# Mutational analysis of a nanobody designed against S100-A13

The target was protein S100-A13 from Amniota: MAAAAEPLTELEVAIETVVTTFFTFAGQEGRKGSLSINEFKELATQQLPHLLKDVGSLDEKMRSLDVNQDSELKFNEYWRLIGELAKEIRKEKALEIRKK

The starting nanobody, numbered sequentially along its chain, was: QVQLQESGGGLVQAGGSLRLSCAASEHKVVINAAGWFRQAPGKEREFVAAIRVIGDSTYYADSVKGRFTISRDNAKRTQYLQMSSLKPEDTAVYYCAAALRGYYLDSEADYDYWGQGTQVTVSS

Predicted complex (target, then binder):
């Protein structure tokens, strides 16, 4: 058996996956360390097709997240999207509880 | 999807060194960890080393600790295994692997993509 540190928990792996997802798509064009519009669209369609299915325009969504309007999403702006999606999931859970 | 290709295997004298490389295809598959396993004839495949993509934490089997070093160039999506002070018991086919999640890095069941393997033979 390998002598390894304690494994990451499921929540820690989930957070890690959010981070590795950003860096997997960022920096192929435009600035390194940020998502261009094309990279954002690729990330959204490949990694978030179900959670972003109700978004009418990814261009409009990016503009809403892009605080300084430089046509790129930094990690903090990407993280805000993650938080918005988490809030939508929480809303659905709250509705489920009230039905019972 | 992701194809992994090992290189750098071969025949080496005991006490010698080899460096294995593993390159991934250019597909944008999100992985959290990369690893190396090995299988000697007549034995089960065993864990050798692993590295997390974020933070660069490394993990080693006791049998190779201090002699082998895993590393990764994330921009190239390439992982390396530097093997030093090689012994005849290191003779095996070495496989690189990639894990989407990486909960238990020493468990081959946690790895989603595998290379075809490269032979390392250490003569006495």
């Amino acid at each position: 058996m390998a002598a390894a540190a304690e494994p990451l928990t499921e929540l820690e792996v989930a957070i890690e996956t959010v981070v590795t997802t950003f860096f997997t798509f960022a920096g192929q064009e435009g600035r390194k360390g940020s998502l261009s519009i094309n990279e954002f669209k690729e990330l959204a369609t490949q990694q978030l097709p179900h959670l972003l299915k109700d978004v009418g325009s990814l261009d409009e969504k990016m503009r809403s997240l892009d605080v300084n309007q430089d046509s790129e999403l930094k990690f903090n702006e990407y993280w805000r999207l993650i938080g918005e999606l988490a809030k939508e999931i929480r809303k659905e859970k709250a509705l489920e509880i009230r039905k019972k | 999807q992701v194809q992994l290709q090992e290189s750098g295997g071969g025949l080496v004298q005991a006490g010698g060194s080899l460096r294995l490389s593993c390159a991934a295809s250019e597909h944008k598959v999100v992985i959290n960890a990369a690893g190396w396993f090995r299988q000697a004839p007549g034995k089960e495949r065993e864990f050798v080393a692993a590295i997390r993509v974020i933070g660069d934490s490394t993990y080693y089997a006791d049998s190779v600790k201090g002699r082998f070093t895993i590393s990764r160039d994330n921009a190239k999506r390439t992982q390396y295994l530097q093997m030093s002070s090689l012994k005849p018991e290191d003779t095996a086919v070495y496989y690189c692997a990639a894990a989407l999640r990486g909960y238990y890095l020493d468990s081959e069941a946690d790895y989603d993509y595998w290379g075809q393997g490269t032979q390392v033979t250490v003569s006495s």

All structures and binding effects described here came from computational prediction rather than measurement.

(1) Nanobody asparagine 32, in CDR1, was mutated to leucine. Asn32 had rested against target Glu16 and hydrogen-bonded to Thr17 and Thr20. Predicted binding deteriorated sharply versus the starting design, which remained the template. The mutant could not be placed reliably on the target. Leucine resembles asparagine in size, but its side chain cannot hydrogen-bond, so it probably left the threonine hydroxyls without a partner.

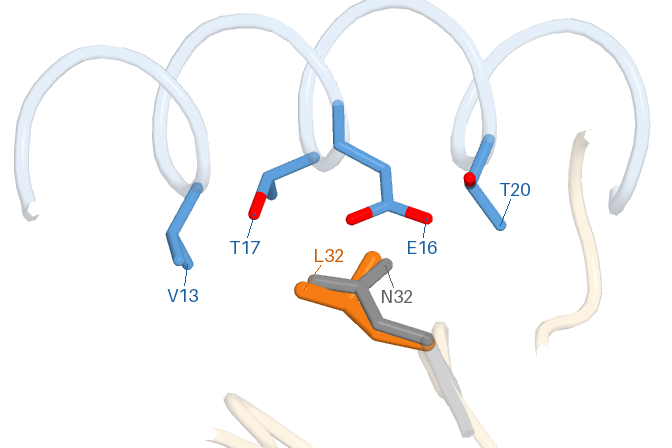
Asparagine 32 to leucine, with the old side chain in gray, the new one in orange, and target Val13, Glu16, Thr17 and Thr20 in blue. Only one of the repeated predictions is pictured each time, with dashes for its possible hydrogen bonds; only those that persist from model to model count as bonds in the text.

(2) Glycine 55, in CDR2, was mutated to arginine. The glycine had made no consistent target contact. The mutation was predicted to favor complex formation, and this mutant became the template. Arg55 only grazed target Leu8 and Glu16, while nanobody Ile54 gained packing against target Phe23. Positive charge near the glutamate and a better-seated CDR2 may both have helped.

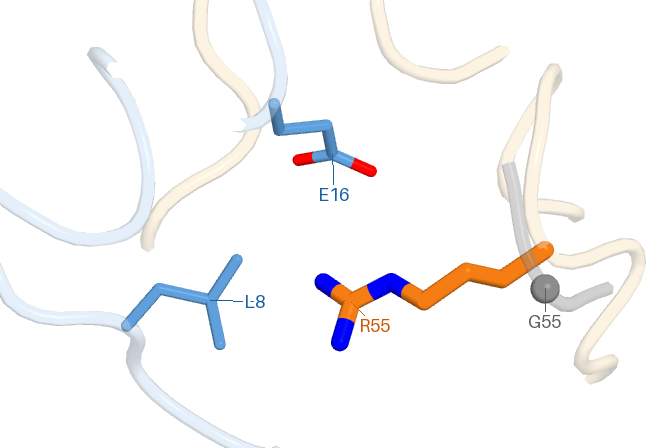
Glycine 55 to arginine, with target Leu8 and Glu16.

(3) Tyrosine 103, in CDR3, was mutated to phenylalanine. The tyrosine had lain against target Glu10 and Val13. The mutant was expected to bind about as avidly as the template and was not retained. Phe103 kept the same contacts, suggesting that the tyrosine hydroxyl contributed little.

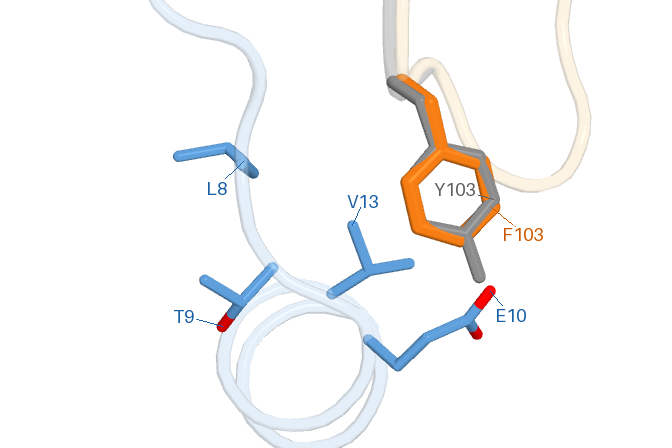
Tyrosine 103 to phenylalanine, with target Leu8, Thr9, Glu10 and Val13.

(4) Arginine 101, in CDR3, was mutated to lysine. The arginine had packed against target Val13. Predicted affinity was left essentially as it was, and Arg101 stayed. Lysine also reached Val13, presumably because it offers a similar aliphatic stem and the same charge.

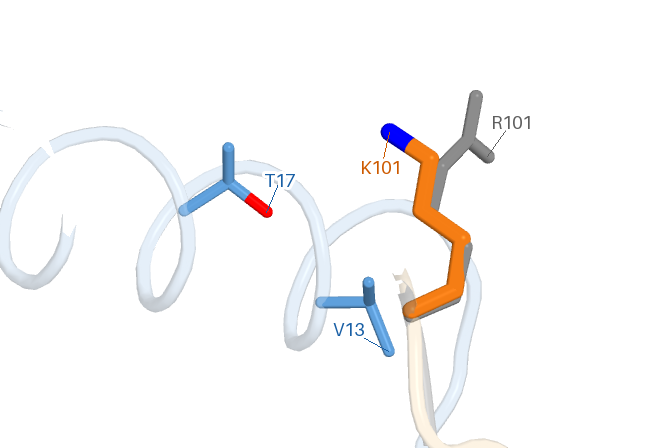
Arginine 101 to lysine, with target Val13 and Thr17.

(5) Lysine 28, in CDR1, was mutated to tryptophan. The lysine had leaned on target Phe25 and formed a salt bridge with Glu42. The mutant was classified as affinity-reducing in the prediction and was discarded. Trp28 still met Phe25 but had no salt bridge. The lost charge pair need not have been the cause, since a bulky, rigid indole may itself have been hard to accommodate there.

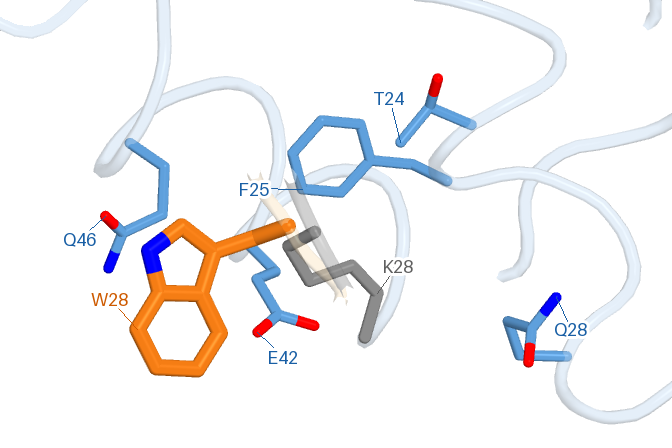
Lysine 28 to tryptophan, with target Thr24, Phe25, Gln28, Glu42 and Gln46.

(6) Valine 30 (CDR1) and arginine 52 (CDR2) were both mutated to isoleucine, and tyrosine 104 (CDR3) to glutamate. Val30 had contacted target Thr20, Thr21 and Thr24. Arg52 had touched target Leu8 and paired with Glu16, and Tyr104 had rested on target Pro7. The combination was predicted to be strongly detrimental to binding, and the template was kept. No dependable bound arrangement emerged. Removing a positive charge and adding a negative one plausibly suited this acidic surface poorly, but this mutant alone could not apportion the effect.

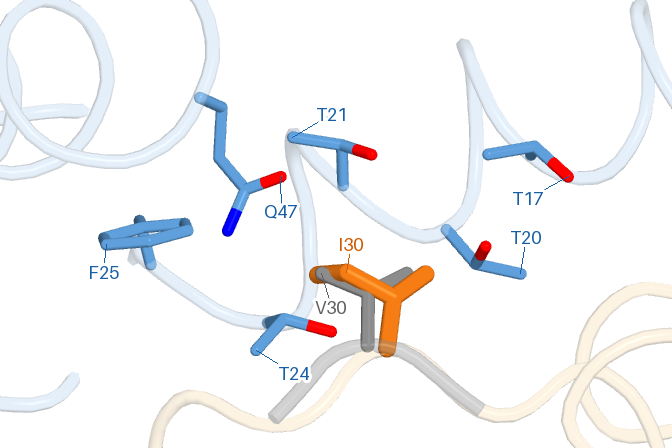
Valine 30 to isoleucine within the triple mutant, with target Thr20, Thr21, Thr24 and Gln47.

(7) Asparagine 32 was mutated to arginine. The asparagine had been hydrogen-bonded to target Thr17 and Thr20, beside Glu16. Modelled binding fell far below that of the template, and Asn32 was retained. As with leucine, the prediction did not settle on a credible complex. Arginine can donate hydrogen bonds but is much longer, so the site appeared to require a compact polar group.

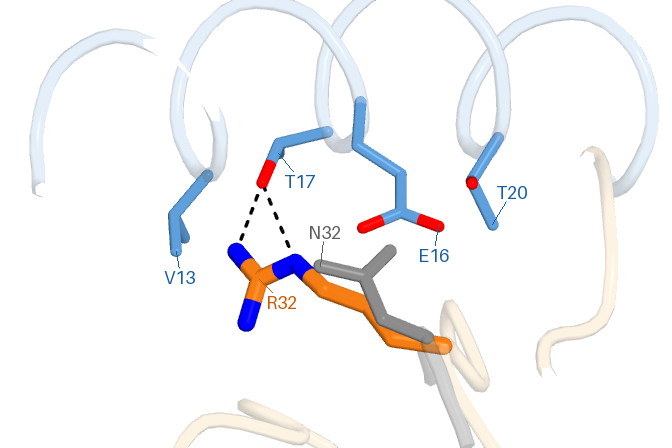
Asparagine 32 to arginine, with target Val13, Glu16, Thr17 and Thr20.

(8) Valine 29, in CDR1, was mutated to glutamine. The valine had only brushed target Thr24. The mutation was predicted to leave complex formation largely unaffected and was not adopted. Gln29 was equally peripheral, which probably explained the tolerance, although nanobody Val30 lost its packing against target Thr24.

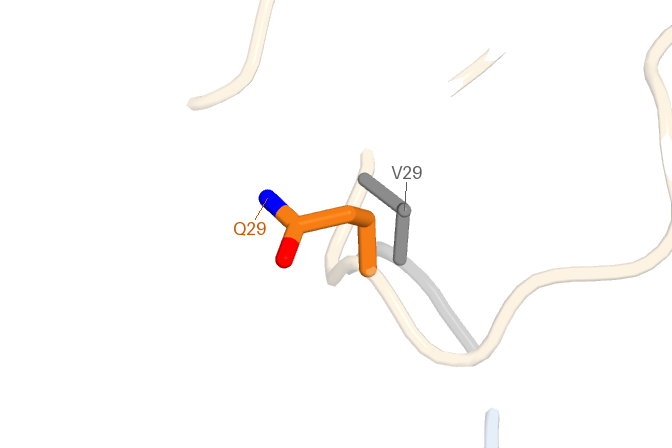
Valine 29 to glutamine, with no target residue near enough to be drawn.

(9) Tyrosine 103 was mutated to arginine. Its ring had packed against target Glu10 and Val13. The mutant was expected to bind more avidly than the template and replaced it. Arg103 preserved that packing, extended it to target Thr9, hydrogen-bonded to the Leu8 backbone and formed a salt bridge with Glu10. Nanobody Arg101 now paired with Glu10 as well. The arginine stem apparently stood in for the ring, while its charged tip supplied interactions that neither aromatic residue had made.

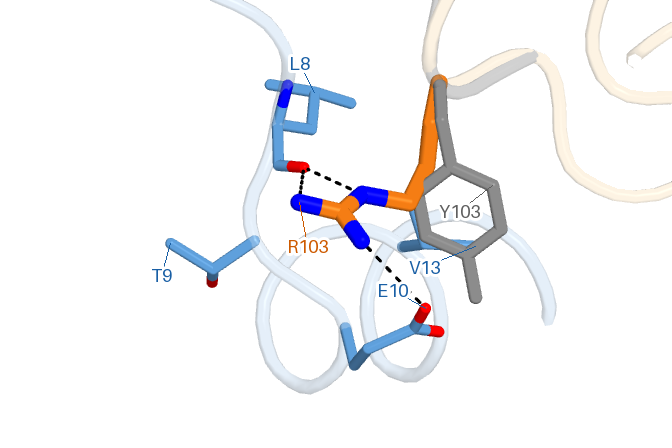
Tyrosine 103 to arginine, with target Leu8, Thr9, Glu10 and Val13.

(10) Isoleucine 31 (CDR1) was mutated to proline, asparagine 32 to isoleucine and arginine 101 to lysine. Ile31 had made marginal contact with target Thr20, and Asn32 had engaged target Glu16, Thr17 and Thr20. Arg101 had packed on target Val13 and paired with Glu10. Predicted affinity weakened greatly, and none of the mutations was kept. The binding mode was left undefined. Loss of Asn32 was a likely contributor given mutants 1 and 7, though proline could also have distorted CDR1. Lys101 had been tolerated earlier, but before the Glu10 salt bridge appeared.

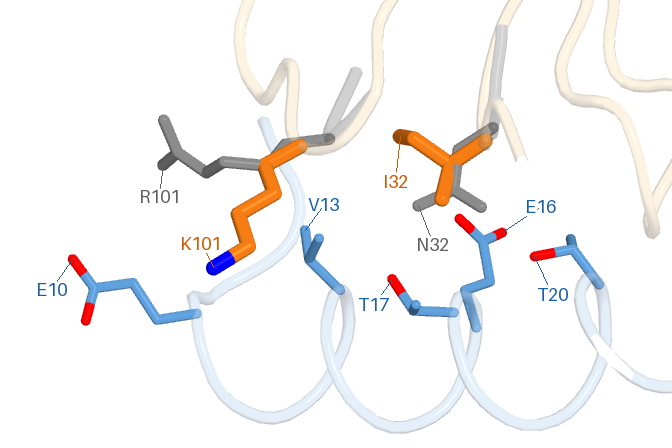
Asparagine 32 to isoleucine and arginine 101 to lysine within the triple mutant, with target Glu10, Val13, Glu16, Thr17 and Thr20.

(11) Aspartate 106, in CDR3, was mutated to isoleucine. The aspartate had skimmed target Ala2. The prediction classed the mutant as affinity-neutral, and the template was unchanged. Ile106 packed against target Ala4, and nanobody Arg103 gained a backbone-to-backbone hydrogen bond with target Leu8. These additions evidently counted for little, perhaps because the target's N-terminal loop is flexible.

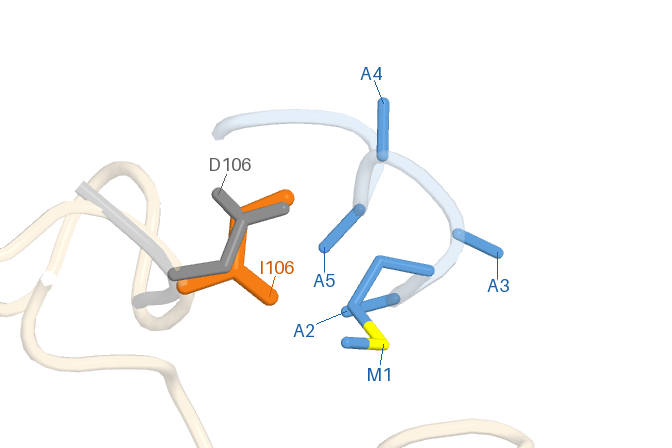
Aspartate 106 to isoleucine, with target Met1 through Ala5.

(12) Lysine 28 was mutated to serine. In this template the lysine had contacted target Phe25, Gln28 and Glu42, the last through a salt bridge. The mutation was predicted to be roughly neutral for binding and was not carried forward. Ser28 made only glancing contact with target Thr24 and Gln46. The salt bridge thus seemed dispensable, making bulk the likelier explanation for the tryptophan result.

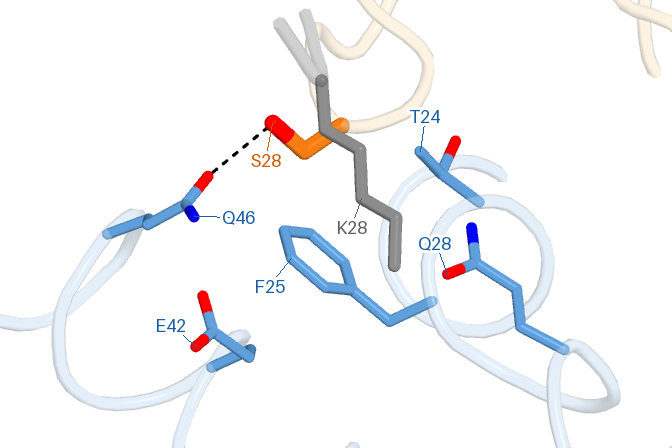
Lysine 28 to serine, with target Thr24, Phe25, Gln28, Glu42 and Gln46.

(13) In CDR3, leucine 100 was mutated to lysine, leucine 105 to glutamate and aspartate 106 to isoleucine. Leu100 had lightly touched target Thr17, Leu105 had no persistent target contact, and Asp106 had grazed target Ala2. Predicted binding improved, and the triple mutant became the template. Neither Lys100 nor Glu105 held a target contact, and Ile106 only brushed Ala4. Elsewhere, nanobody Arg55 formed a salt bridge with target Glu16, and nanobody Tyr104 packed against target Glu6. Nanobody Arg103 gained the backbone-to-backbone bond with target Leu8 but lost its packing on Thr9. The benefit was probably indirect, perhaps through the shape of CDR3. Ile106 had been neutral alone, and no single mutation could be credited.

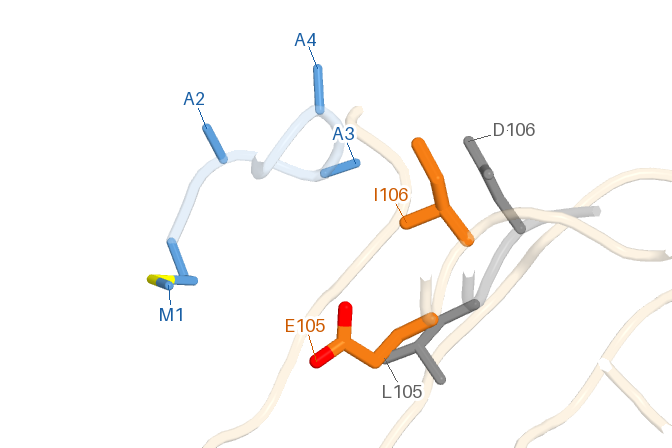
Aspartate 106 to isoleucine and leucine 105 to glutamate within the triple mutant, with target Met1 through Ala4.

(14) Isoleucine 31 was mutated to aspartate. The isoleucine had made only slight contact with target Thr20. The mutation was predicted to strongly disfavor complex formation and was rejected. No trustworthy complex was obtained, which the loss of so slight a contact did not explain. Ile31 may have supported the CDR1 conformation that presents Val30 and Asn32, a role that neither aspartate nor proline would readily fill.

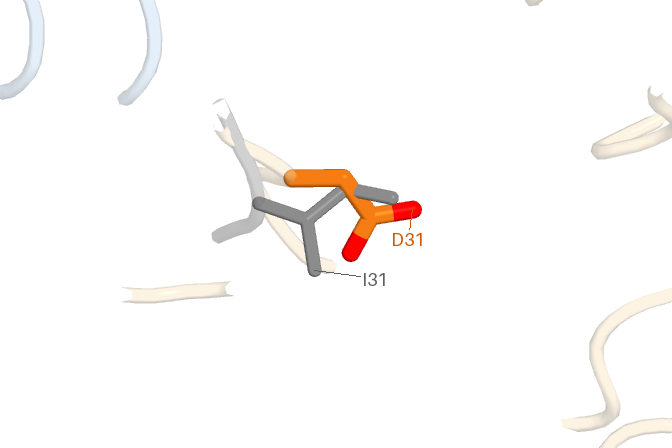
Isoleucine 31 to aspartate, overlaid on the template's pose, with no target residue near enough to be drawn.

(15) Arginine 52 was mutated to isoleucine, this time alone. The arginine had formed a salt bridge with target Glu16. The mutant was expected to bind far less avidly than the template, so Arg52 stayed. Its position on the target could not be established. A short, uncharged side chain cannot pair with Glu16, and nanobody Arg55 apparently did not compensate. This mutation could have sufficed to explain mutant 6.

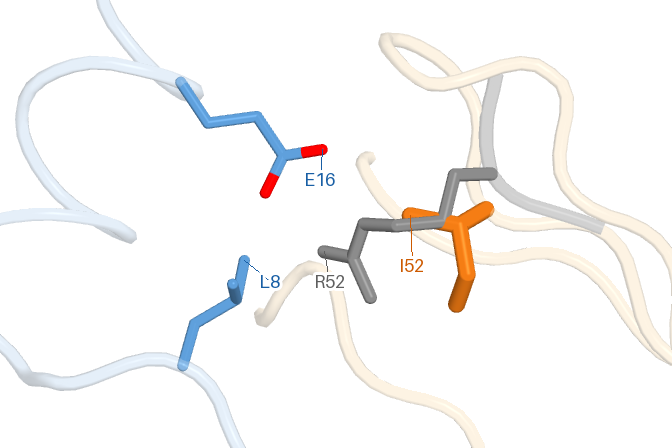
Arginine 52 to isoleucine, with target Leu8 and Glu16.

(16) Glycine 102, in CDR3, was mutated to methionine. The glycine had lain just within reach of target Leu8. Computed affinity dropped steeply, and the glycine was kept. Met102 made only faint contacts with target Leu8, Val13 and Glu16. Nanobody Asn32 and Arg52 gained packing on target Thr20 and Leu8, respectively. However, nanobody Arg55 lost its salt bridge to target Glu16, and nanobody Tyr104 lost contact with target Glu6. Glycine may have provided the clearance or backbone flexibility needed to seat CDR3.

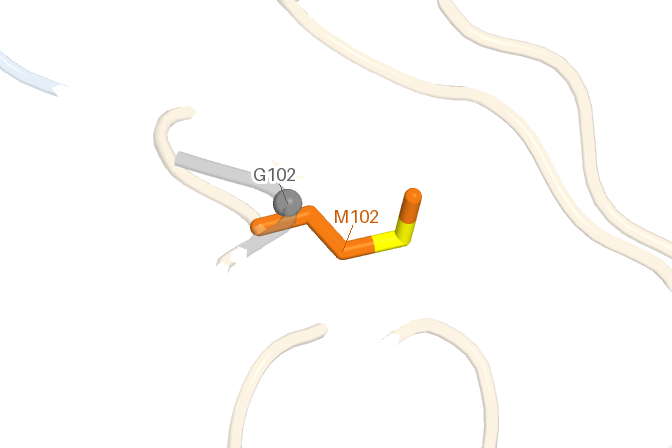
Glycine 102 to methionine, with no target residue near enough to be drawn.

(17) Valine 30 was mutated to isoleucine, also alone. The valine had sat against target Thr20, Thr21 and Thr24. The mutant was classified as neutral for predicted affinity and was not adopted. Ile30 kept these contacts and reached target Gln47, while the salt bridge between nanobody Arg55 and target Glu16 disappeared. The threonine patch seemed to accept either branched side chain, making Ile30 an unlikely cause of the loss in mutant 6.

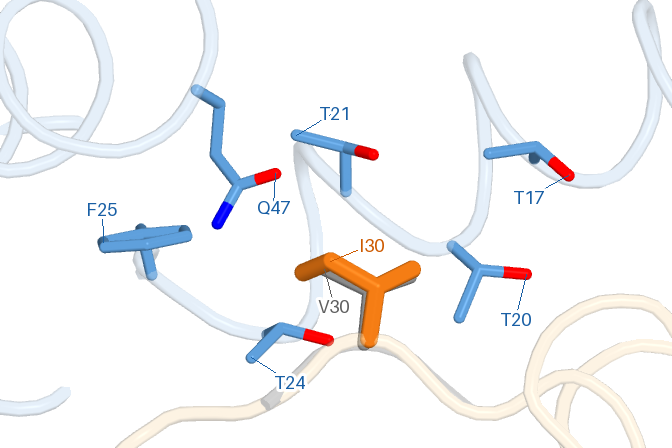
Valine 30 to isoleucine, with target Thr20, Thr21, Thr24 and Gln47.

The best design overall was mutant 13, which carried glycine 55 to arginine, leucine 100 to lysine, tyrosine 103 to arginine, leucine 105 to glutamate and aspartate 106 to isoleucine. It was predicted to bind far better than the starting nanobody, with a confidently modelled interface.

Its sequence was: QVQLQESGGGLVQAGGSLRLSCAASEHKVVINAAGWFRQAPGKEREFVAAIRVIRDSTYYADSVKGRFTISRDNAKRTQYLQMSSLKPEDTAVYYCAAAKRGRYEISEADYDYWGQGTQVTVSS

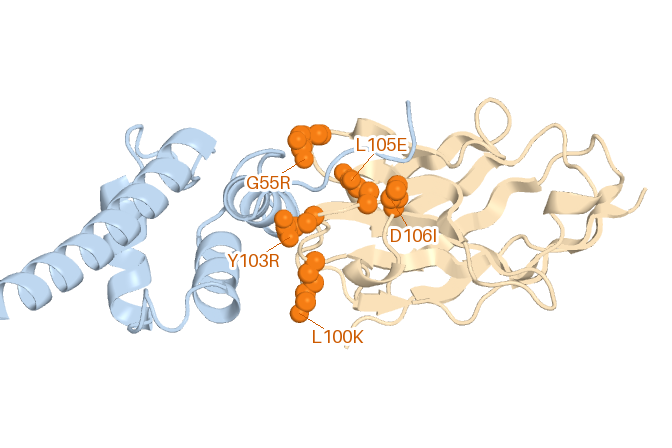
The final complex, with the target in pale blue, the nanobody in pale orange and the side chains that differ from the start as orange spheres.

Overall, the predictions favored a binder that met the target helix spanning Glu10 to Phe25 with positive charge at its glutamates and compact side chains at its threonines. Nanobody Arg52 paired with target Glu16, assisted less consistently by Arg55. Nanobody Arg101 and Arg103 paired with target Glu10 and covered Val13, and arginine outperformed an aromatic ring at position 103, where it also bonded to the target's Leu8 backbone. Nanobody position 32 called for asparagine, a short hydrogen-bonding partner for target Thr17 and Thr20. Branched hydrophobic residues suited nanobody position 30, against target Thr20, Thr21 and Thr24, and Ile54 covered target Val19, Thr20 and Phe23. Nanobody Tyr104 on target Glu6 and Pro7, Tyr59 on target Ala5, and framework Arg77 bonded to the target's Thr24 backbone also contributed contacts, though none was tested alone.

Nanobody positions 29 and 106 tolerated the single mutations tried, and position 28 accepted serine but not tryptophan. The predictions argued most strongly against a hydrophobic or long residue in place of Asn32, loss of the charge at Arg52, an acidic residue in place of Ile31 and bulk in place of Gly102. Those last two residues hardly touched the target, so sparse contact did not mean that a position was free to change.